Q: The target is a phage ABA sandwich domain-containing protein from Novosphingobium resinovorum: MPWNATSTQIAEALRTADAPSREIDDRIWRWVNEKQWGVKGWRYDLEEAPRYTESVDAALTLLPLCDTGERFDYVLEHINGGLTIGCQVGTNDPDAVVFGCNDASAISRACLVAHHREFGR
The starting design is an 88-residue minibinder: MRKPKRLTPEQRIERKAELIAEIEVVLDQLEEILGGEPDSHAGQVLKGYKENFEDYKKKDPSYEIVAAMNQLLHNLRQLLERARRRHQ

Folding the sequences together gives this model.
């Protein structure tokens, strides 16, 4: 996955991942700092990426803000006795549910999909 | 699940003005703490946020710009919290 991966490319990596991934975490971190925050020259060697694919608290920092300043709401569901983990962010459309290998990955993927839907990136 | 609400164009103009005022306050507070260490990681992050702020100020207050300015304010407040903890 390229260093400058788009939200769509990262979300696809999250769809196919079967475990937490520091590579995916690093790509999300670069995307957050460069695409969402617009900070060029971020010192990635001085600060480790949050564990977006492992920590629910880290994944929740990806929730978009709207123009009112409110965070998008999310729904996380364990389906088939926990064999399938689905999430959707900022929508009531059941067809918008995305899946991940664990809670944090499902949330992170749903957040990236929501960013793409709202902002085109 | 709550759908995100959107402001009207008139409301976004007003919201942007409020955001500019709030961001300027946080930037002044950050400058008091980080102004003496511009080469530190936090100082470089602050420099980047200032550049984003200047860019956003120049642009029309679209949904995307006002949403981005809300995010910038949040990021600045987090940086301020971290900077204050480090200086204790």
Where do they meet?

A: The binder's third helix lies against the target's Leu65 to Arg71 loop and Phe119. Its second helix faces target Trp37 and Trp42, and its N-terminal tail reaches target Asp73 and Asn92. Every structure and outcome here is a computed prediction, with no laboratory measurement behind it.

Q: Call the best design so far the template. What does the opening round, M1Y+R2N, do to it?

A: The pair is predicted to be neutral. Tyrosine loses most of methionine's packing around target Val75 and Gly90, while binder Asn2 settles against target Asp73.

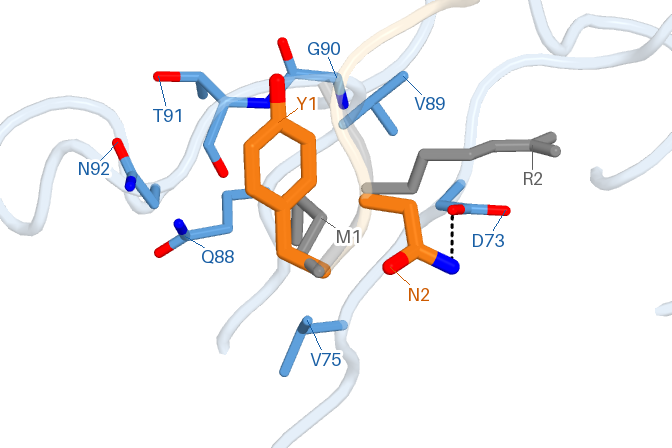
M1Y+R2N near target Asp73, Val75 and Asn92, with old side chains gray, new ones orange and target residues blue. In every panel, a dashed line is a polar contact in that particular model; only those that persist from model to model count as bonds in the text.

Q: And R2V+K3R?

A: The ranking hardly moves. Binder Val2 only grazes target Asp73. Where lysine had no lasting contact, Arg3 meets target Phe72 and forms a salt bridge with Glu118, but binder Met1 loses its hydrogen bond to target Asn92.

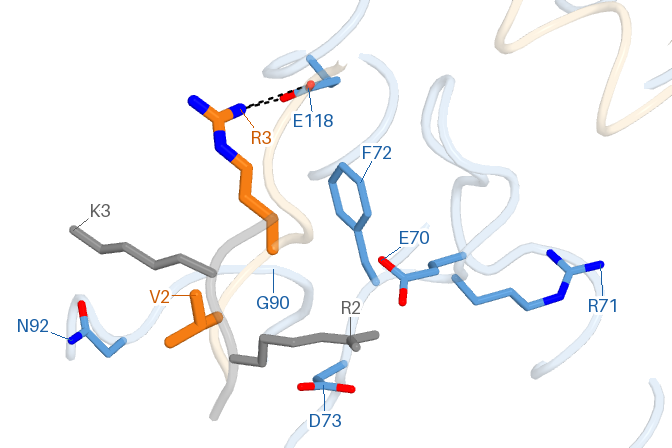
R2V+K3R beside target Phe72, Asp73 and Glu118.

Q: What about Y56G+Y63W?

A: It ranks lower. In helix 3, tryptophan reaches target Phe72 and Glu118 but leaves Phe119. Glycine removes a light touch on target Trp37 and may destabilize helix 2, so either swap could be responsible.

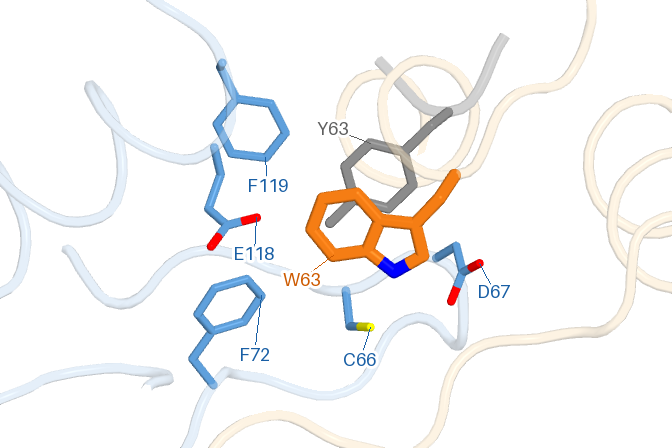
Y63W among target Cys66, Phe72 and Phe119.

Q: How does R2S+A68N fare?

A: The predicted effect is positive, and both swaps enter the template. Ser2 in the tail hydrogen-bonds to target Asp73, which arginine only brushed. Asn68 in helix 3 bonds to target Arg121, where alanine had no partner. These polar pairings may outweigh the contacts binder Met1 loses, though binder Arg85 also gains a salt bridge to target Glu47.

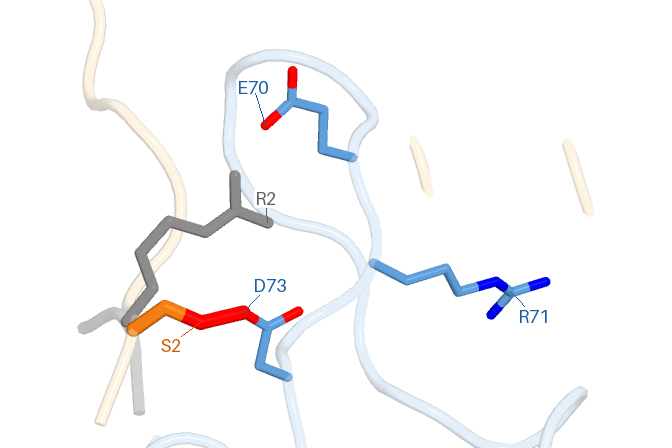
R2S with target Glu70, Arg71 and Asp73.

Q: What follows from R15L+N68E?

A: It ranks far lower. Binder Glu68 turns the hydrogen bond with target Arg121 into a salt bridge, and position 15 in helix 1 still just skims target Asp67. These contacts don't explain so large a drop.

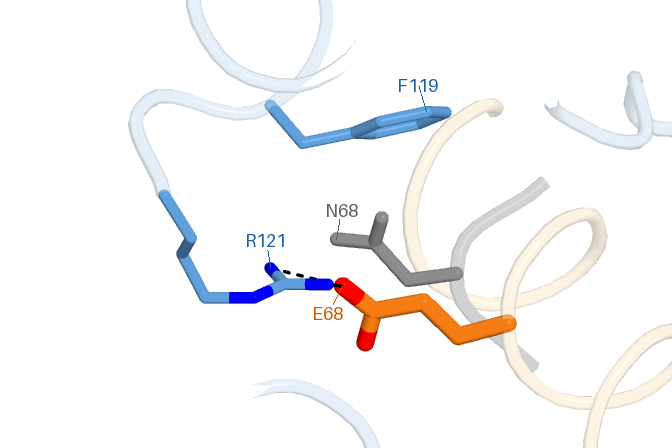
N68E beside target Phe119 and Arg121.

Q: And Y49H+R85E?

A: The result is level with the template. In helix 2, histidine rests on target Trp37, replacing tyrosine's hydrogen bonding to the backbone of target Val32 and Asn33. Reversing the charge at binder position 85 removes its salt bridge to target Glu47, which seems dispensable.

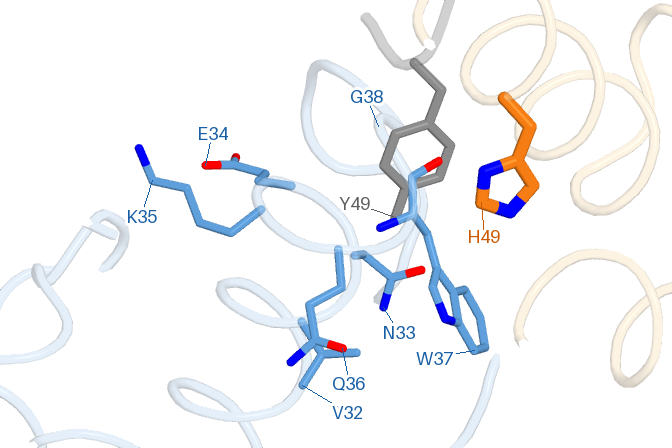
Y49H near target Val32, Asn33 and Trp37.

Q: What does M1S+Y63F do?

A: It is predicted to be beneficial and becomes the template. Binder Phe63 keeps tyrosine's contacts with target Cys66, Asp67 and Phe119 and adds Phe72; shedding the hydroxyl may suit this largely nonpolar patch. Binder Ser1 gives up methionine's packing on target Val75 but pairs backbone to backbone with Asn92. The pose also shifts, so neither swap earns sole credit.

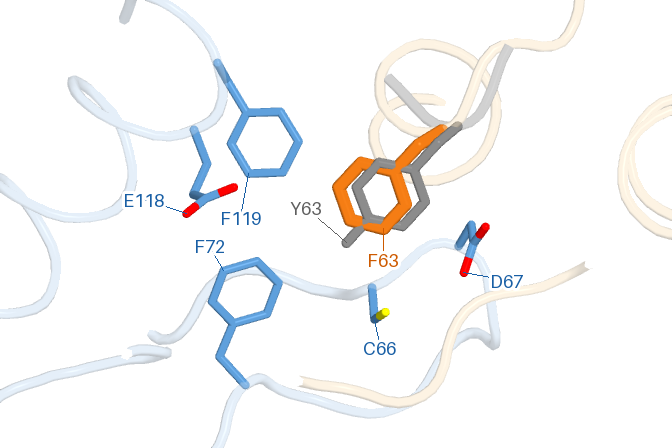
Y63F among target Cys66, Asp67, Phe72 and Phe119.

Q: How about F63H+E64Q?

A: The predicted effect is strongly negative. Histidine hydrogen-bonds to target Asp67 but gives up phenylalanine's packing, and binder Arg12 loses its salt bridge to that aspartate. Binder Gln64 still lies against target Phe119, so the more polar ring at 63 is the likelier cause.

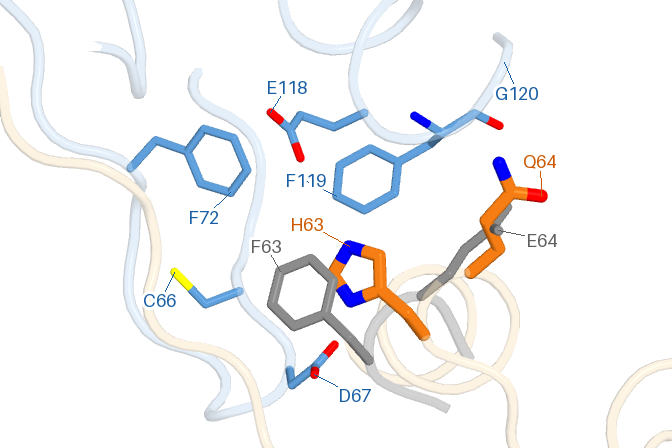
F63H+E64Q with target Asp67, Phe72 and Phe119.

Q: And the round with Q44K+A67S?

A: It ranks about the same. In helix 3, serine keeps alanine's contact with target Phe119 and hydrogen-bonds to the backbone of Leu65 and Asp67, perhaps only repaying the cost of burying a hydroxyl. Lysine in helix 2 loses a faint contact with target Val39.

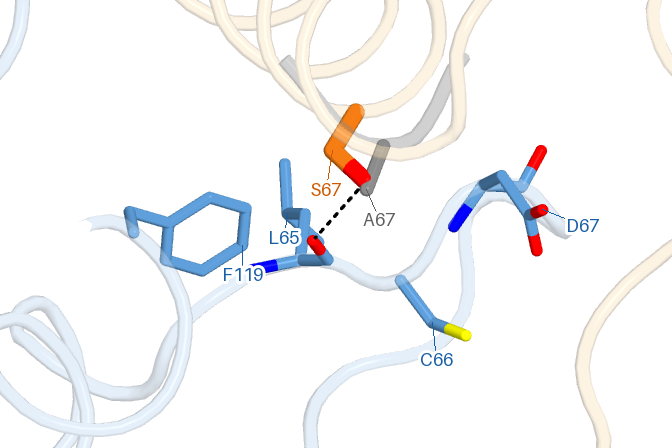
A67S beside target Leu65, Asp67 and Phe119.

Q: What happens with V45F+L72Y?

A: This pair is predicted to be deleterious. In helix 2, phenylalanine spreads over target Val39, Lys40 and Trp42, where valine only grazed Val39, while binder Tyr72 finds no stable partner. Binder Arg6 and Glu64 lose their contacts with target Glu118 and Phe119, so the added bulk may unseat other regions.

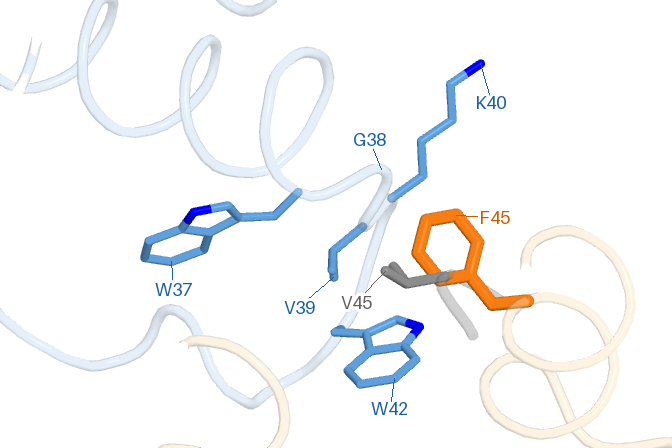
V45F near target Val39, Lys40 and Trp42, with the old binder overlaid on the new pose.

Q: And K3D+R6N?

A: The predicted effect is negligible. Binder Asn6 drops the salt bridge to target Glu118, and Asp3 brings a like charge near target Asp73. Both look unfavorable, but a flexible tail may accommodate them.

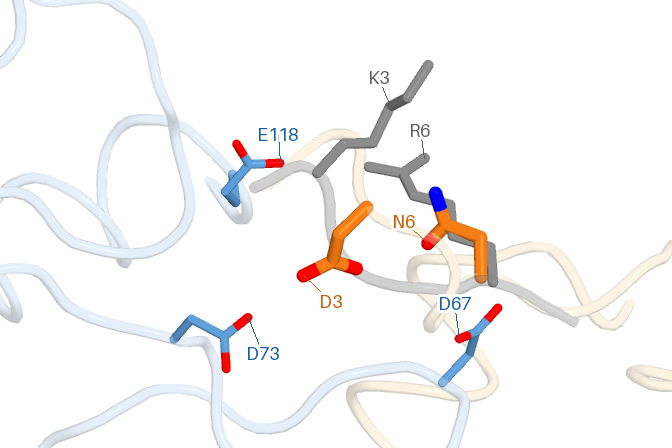
K3D+R6N with target Asp67, Asp73 and Glu118.

Q: Where does S1M+A67S land?

A: It ranks alongside the template. Methionine loses the tail tip's contacts with target Asp73 and Asn92, while binder Ser67 again bonds to the target backbone at Leu65 and Asp67.

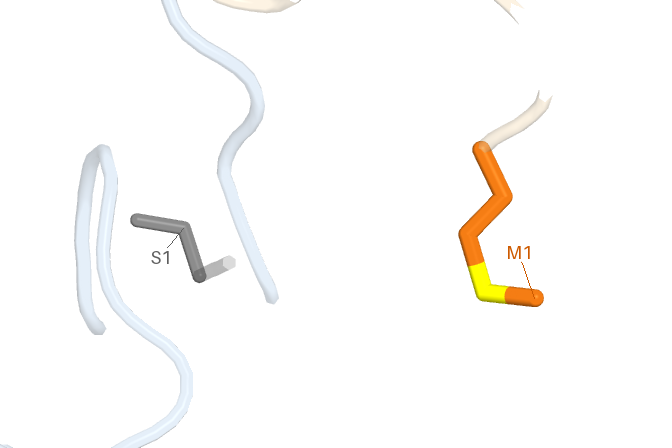
S1M, with the old binder overlaid on the new pose and no target residue near enough to draw.

Q: What about S1Q+R12N?

A: This design ranks lower. In helix 1, the shorter, uncharged asparagine cannot keep arginine's salt bridge to target Asp67. Binder Gln1 loses the backbone bond to target Asn92, but that loss is tolerated in the previous round, which points toward position 12.

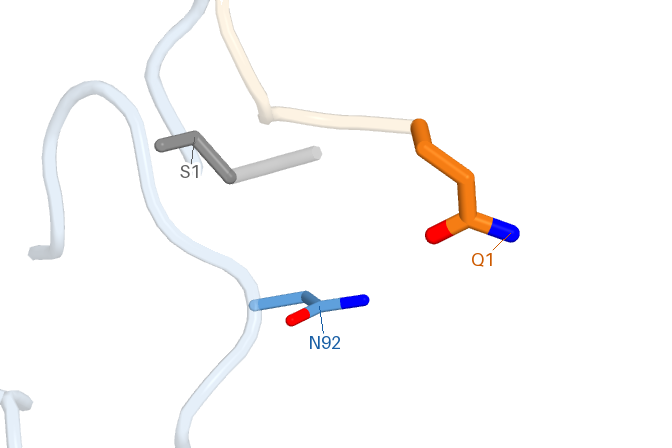
S1Q near target Asn92, with the old binder overlaid on the new pose.

Q: And E64L+N75V?

A: The predicted effect is negative. Both helix 3 positions keep their partners, target Phe119 and Trp37 respectively, while binder His41 leaves target Leu46. The contacts offer no clear reason, though these positions may prefer polar side chains.

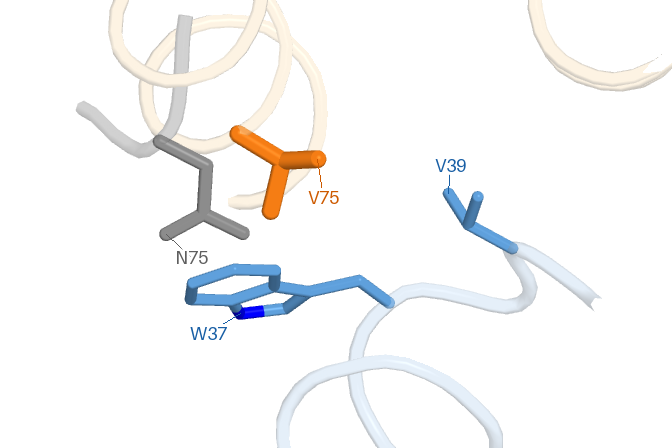
N75V beside target Trp37 and Val39.

Q: How does P4V+H41Q do?

A: It ranks higher, and both swaps are carried forward. In the tail, valine lies against target Phe72 and Gly90, whereas proline met Cys66, and binder Lys5 gains a salt bridge to target Glu70. In helix 2, glutamine trades histidine's packing on target Tyr44 and Leu46 for a hydrogen bond to the backbone of Arg43. A less constrained tail, the new bond or both could account for the gain.

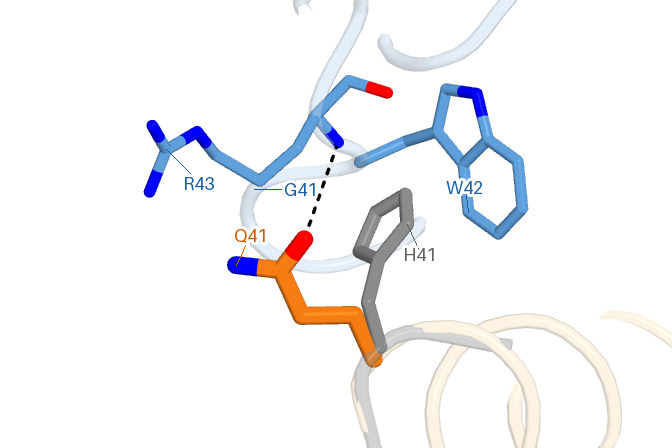
H41Q near target Trp42 and Arg43, with the old binder overlaid on the new pose.

Q: What about A67F+Q71W?

A: It is predicted to be severely deleterious. In the template, binder Ala67 sits against target Cys66 and Phe119, and binder Gln71 against target Trp37 and Leu65. The variant cannot be placed reliably on the target, so crowding by the large rings is only an inference.

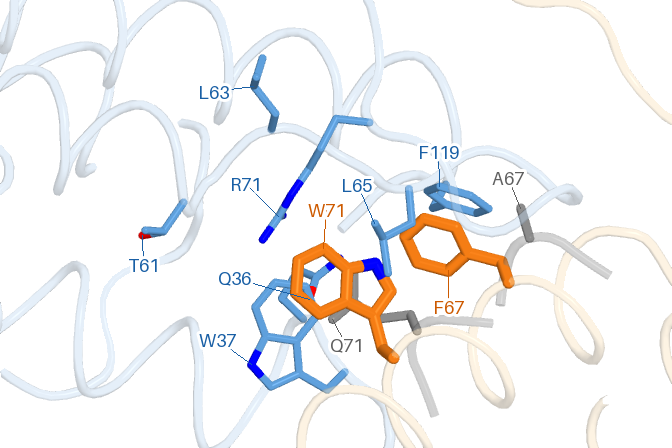
A67F+Q71W with target Trp37, Leu65 and Phe119.

Q: And R15K+A67S?

A: The ranking is essentially unchanged. Lysine, like arginine, stays at the fringe of target Asp67. Serine adds a hydrogen bond to the backbone of target Leu65, with no evident reward.

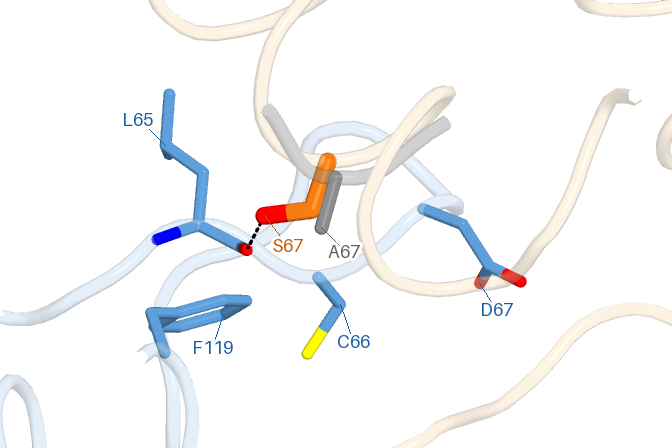
A67S near target Leu65, Cys66 and Phe119.

Q: What does K3R+A67S give?

A: These swaps are predicted to be neutral. Arginine keeps lysine's packing around target Val75 and adds hydrogen bonds to Asp73 and Asn92, while serine again bonds to target Leu65. Binder Gln41 loses its bond to target Arg43, possibly offsetting those gains.

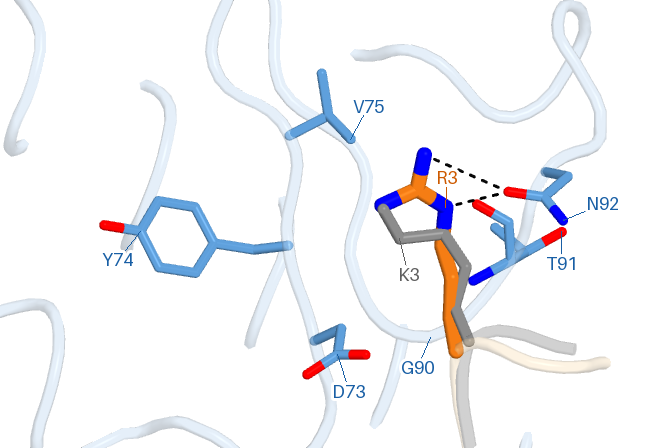
K3R among target Asp73, Val75 and Asn92.

Q: Which design is best overall?

A: The template carrying M1S+R2S+P4V+H41Q+Y63F+A68N ranks far higher than the start and has a confidently predicted interface: SSKVKRLTPEQRIERKAELIAEIEVVLDQLEEILGGEPDSQAGQVLKGYKENFEDYKKKDPSFEIVANMNQLLHNLRQLLERARRRHQ

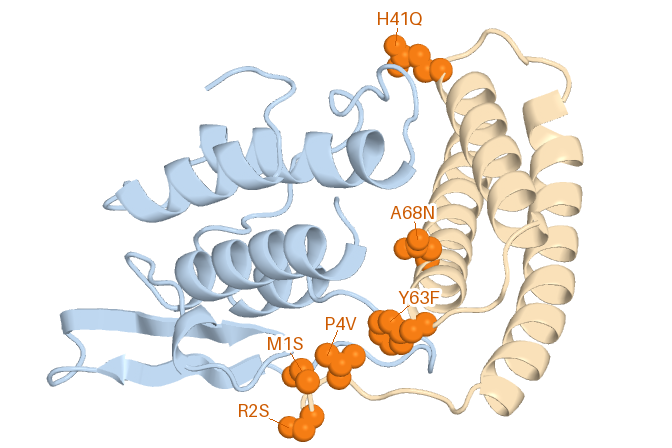
The final complex, with the target pale blue, the binder pale orange and side chains that differ from the start as orange spheres.

Q: So what does this target want from a binder?

A: The predictions favor an interface centered on helix 3: phenylalanine at 63 against target Cys66, Phe72 and Phe119, a small alanine or serine at 67, and Asn70 bonding to the target loop's backbone. Around that core they favor polar partners, with binder Arg12 at target Asp67, binder Asn68 at target Arg121 and binder Gln41 at the backbone of target Arg43. The tail is more forgiving, and the top design has serines at 1 and 2 and valine at 4.

Because the swaps come in pairs, individual preferences remain inferences. Still, the predictions argue against bulky rings at 67 and 71 or at 45 and 72, histidine or tryptophan at 63, glutamate at 68, nonpolar replacements at 64 and 75, and losing Arg12. An added hydrogen bond or salt bridge does not by itself ensure better predicted binding.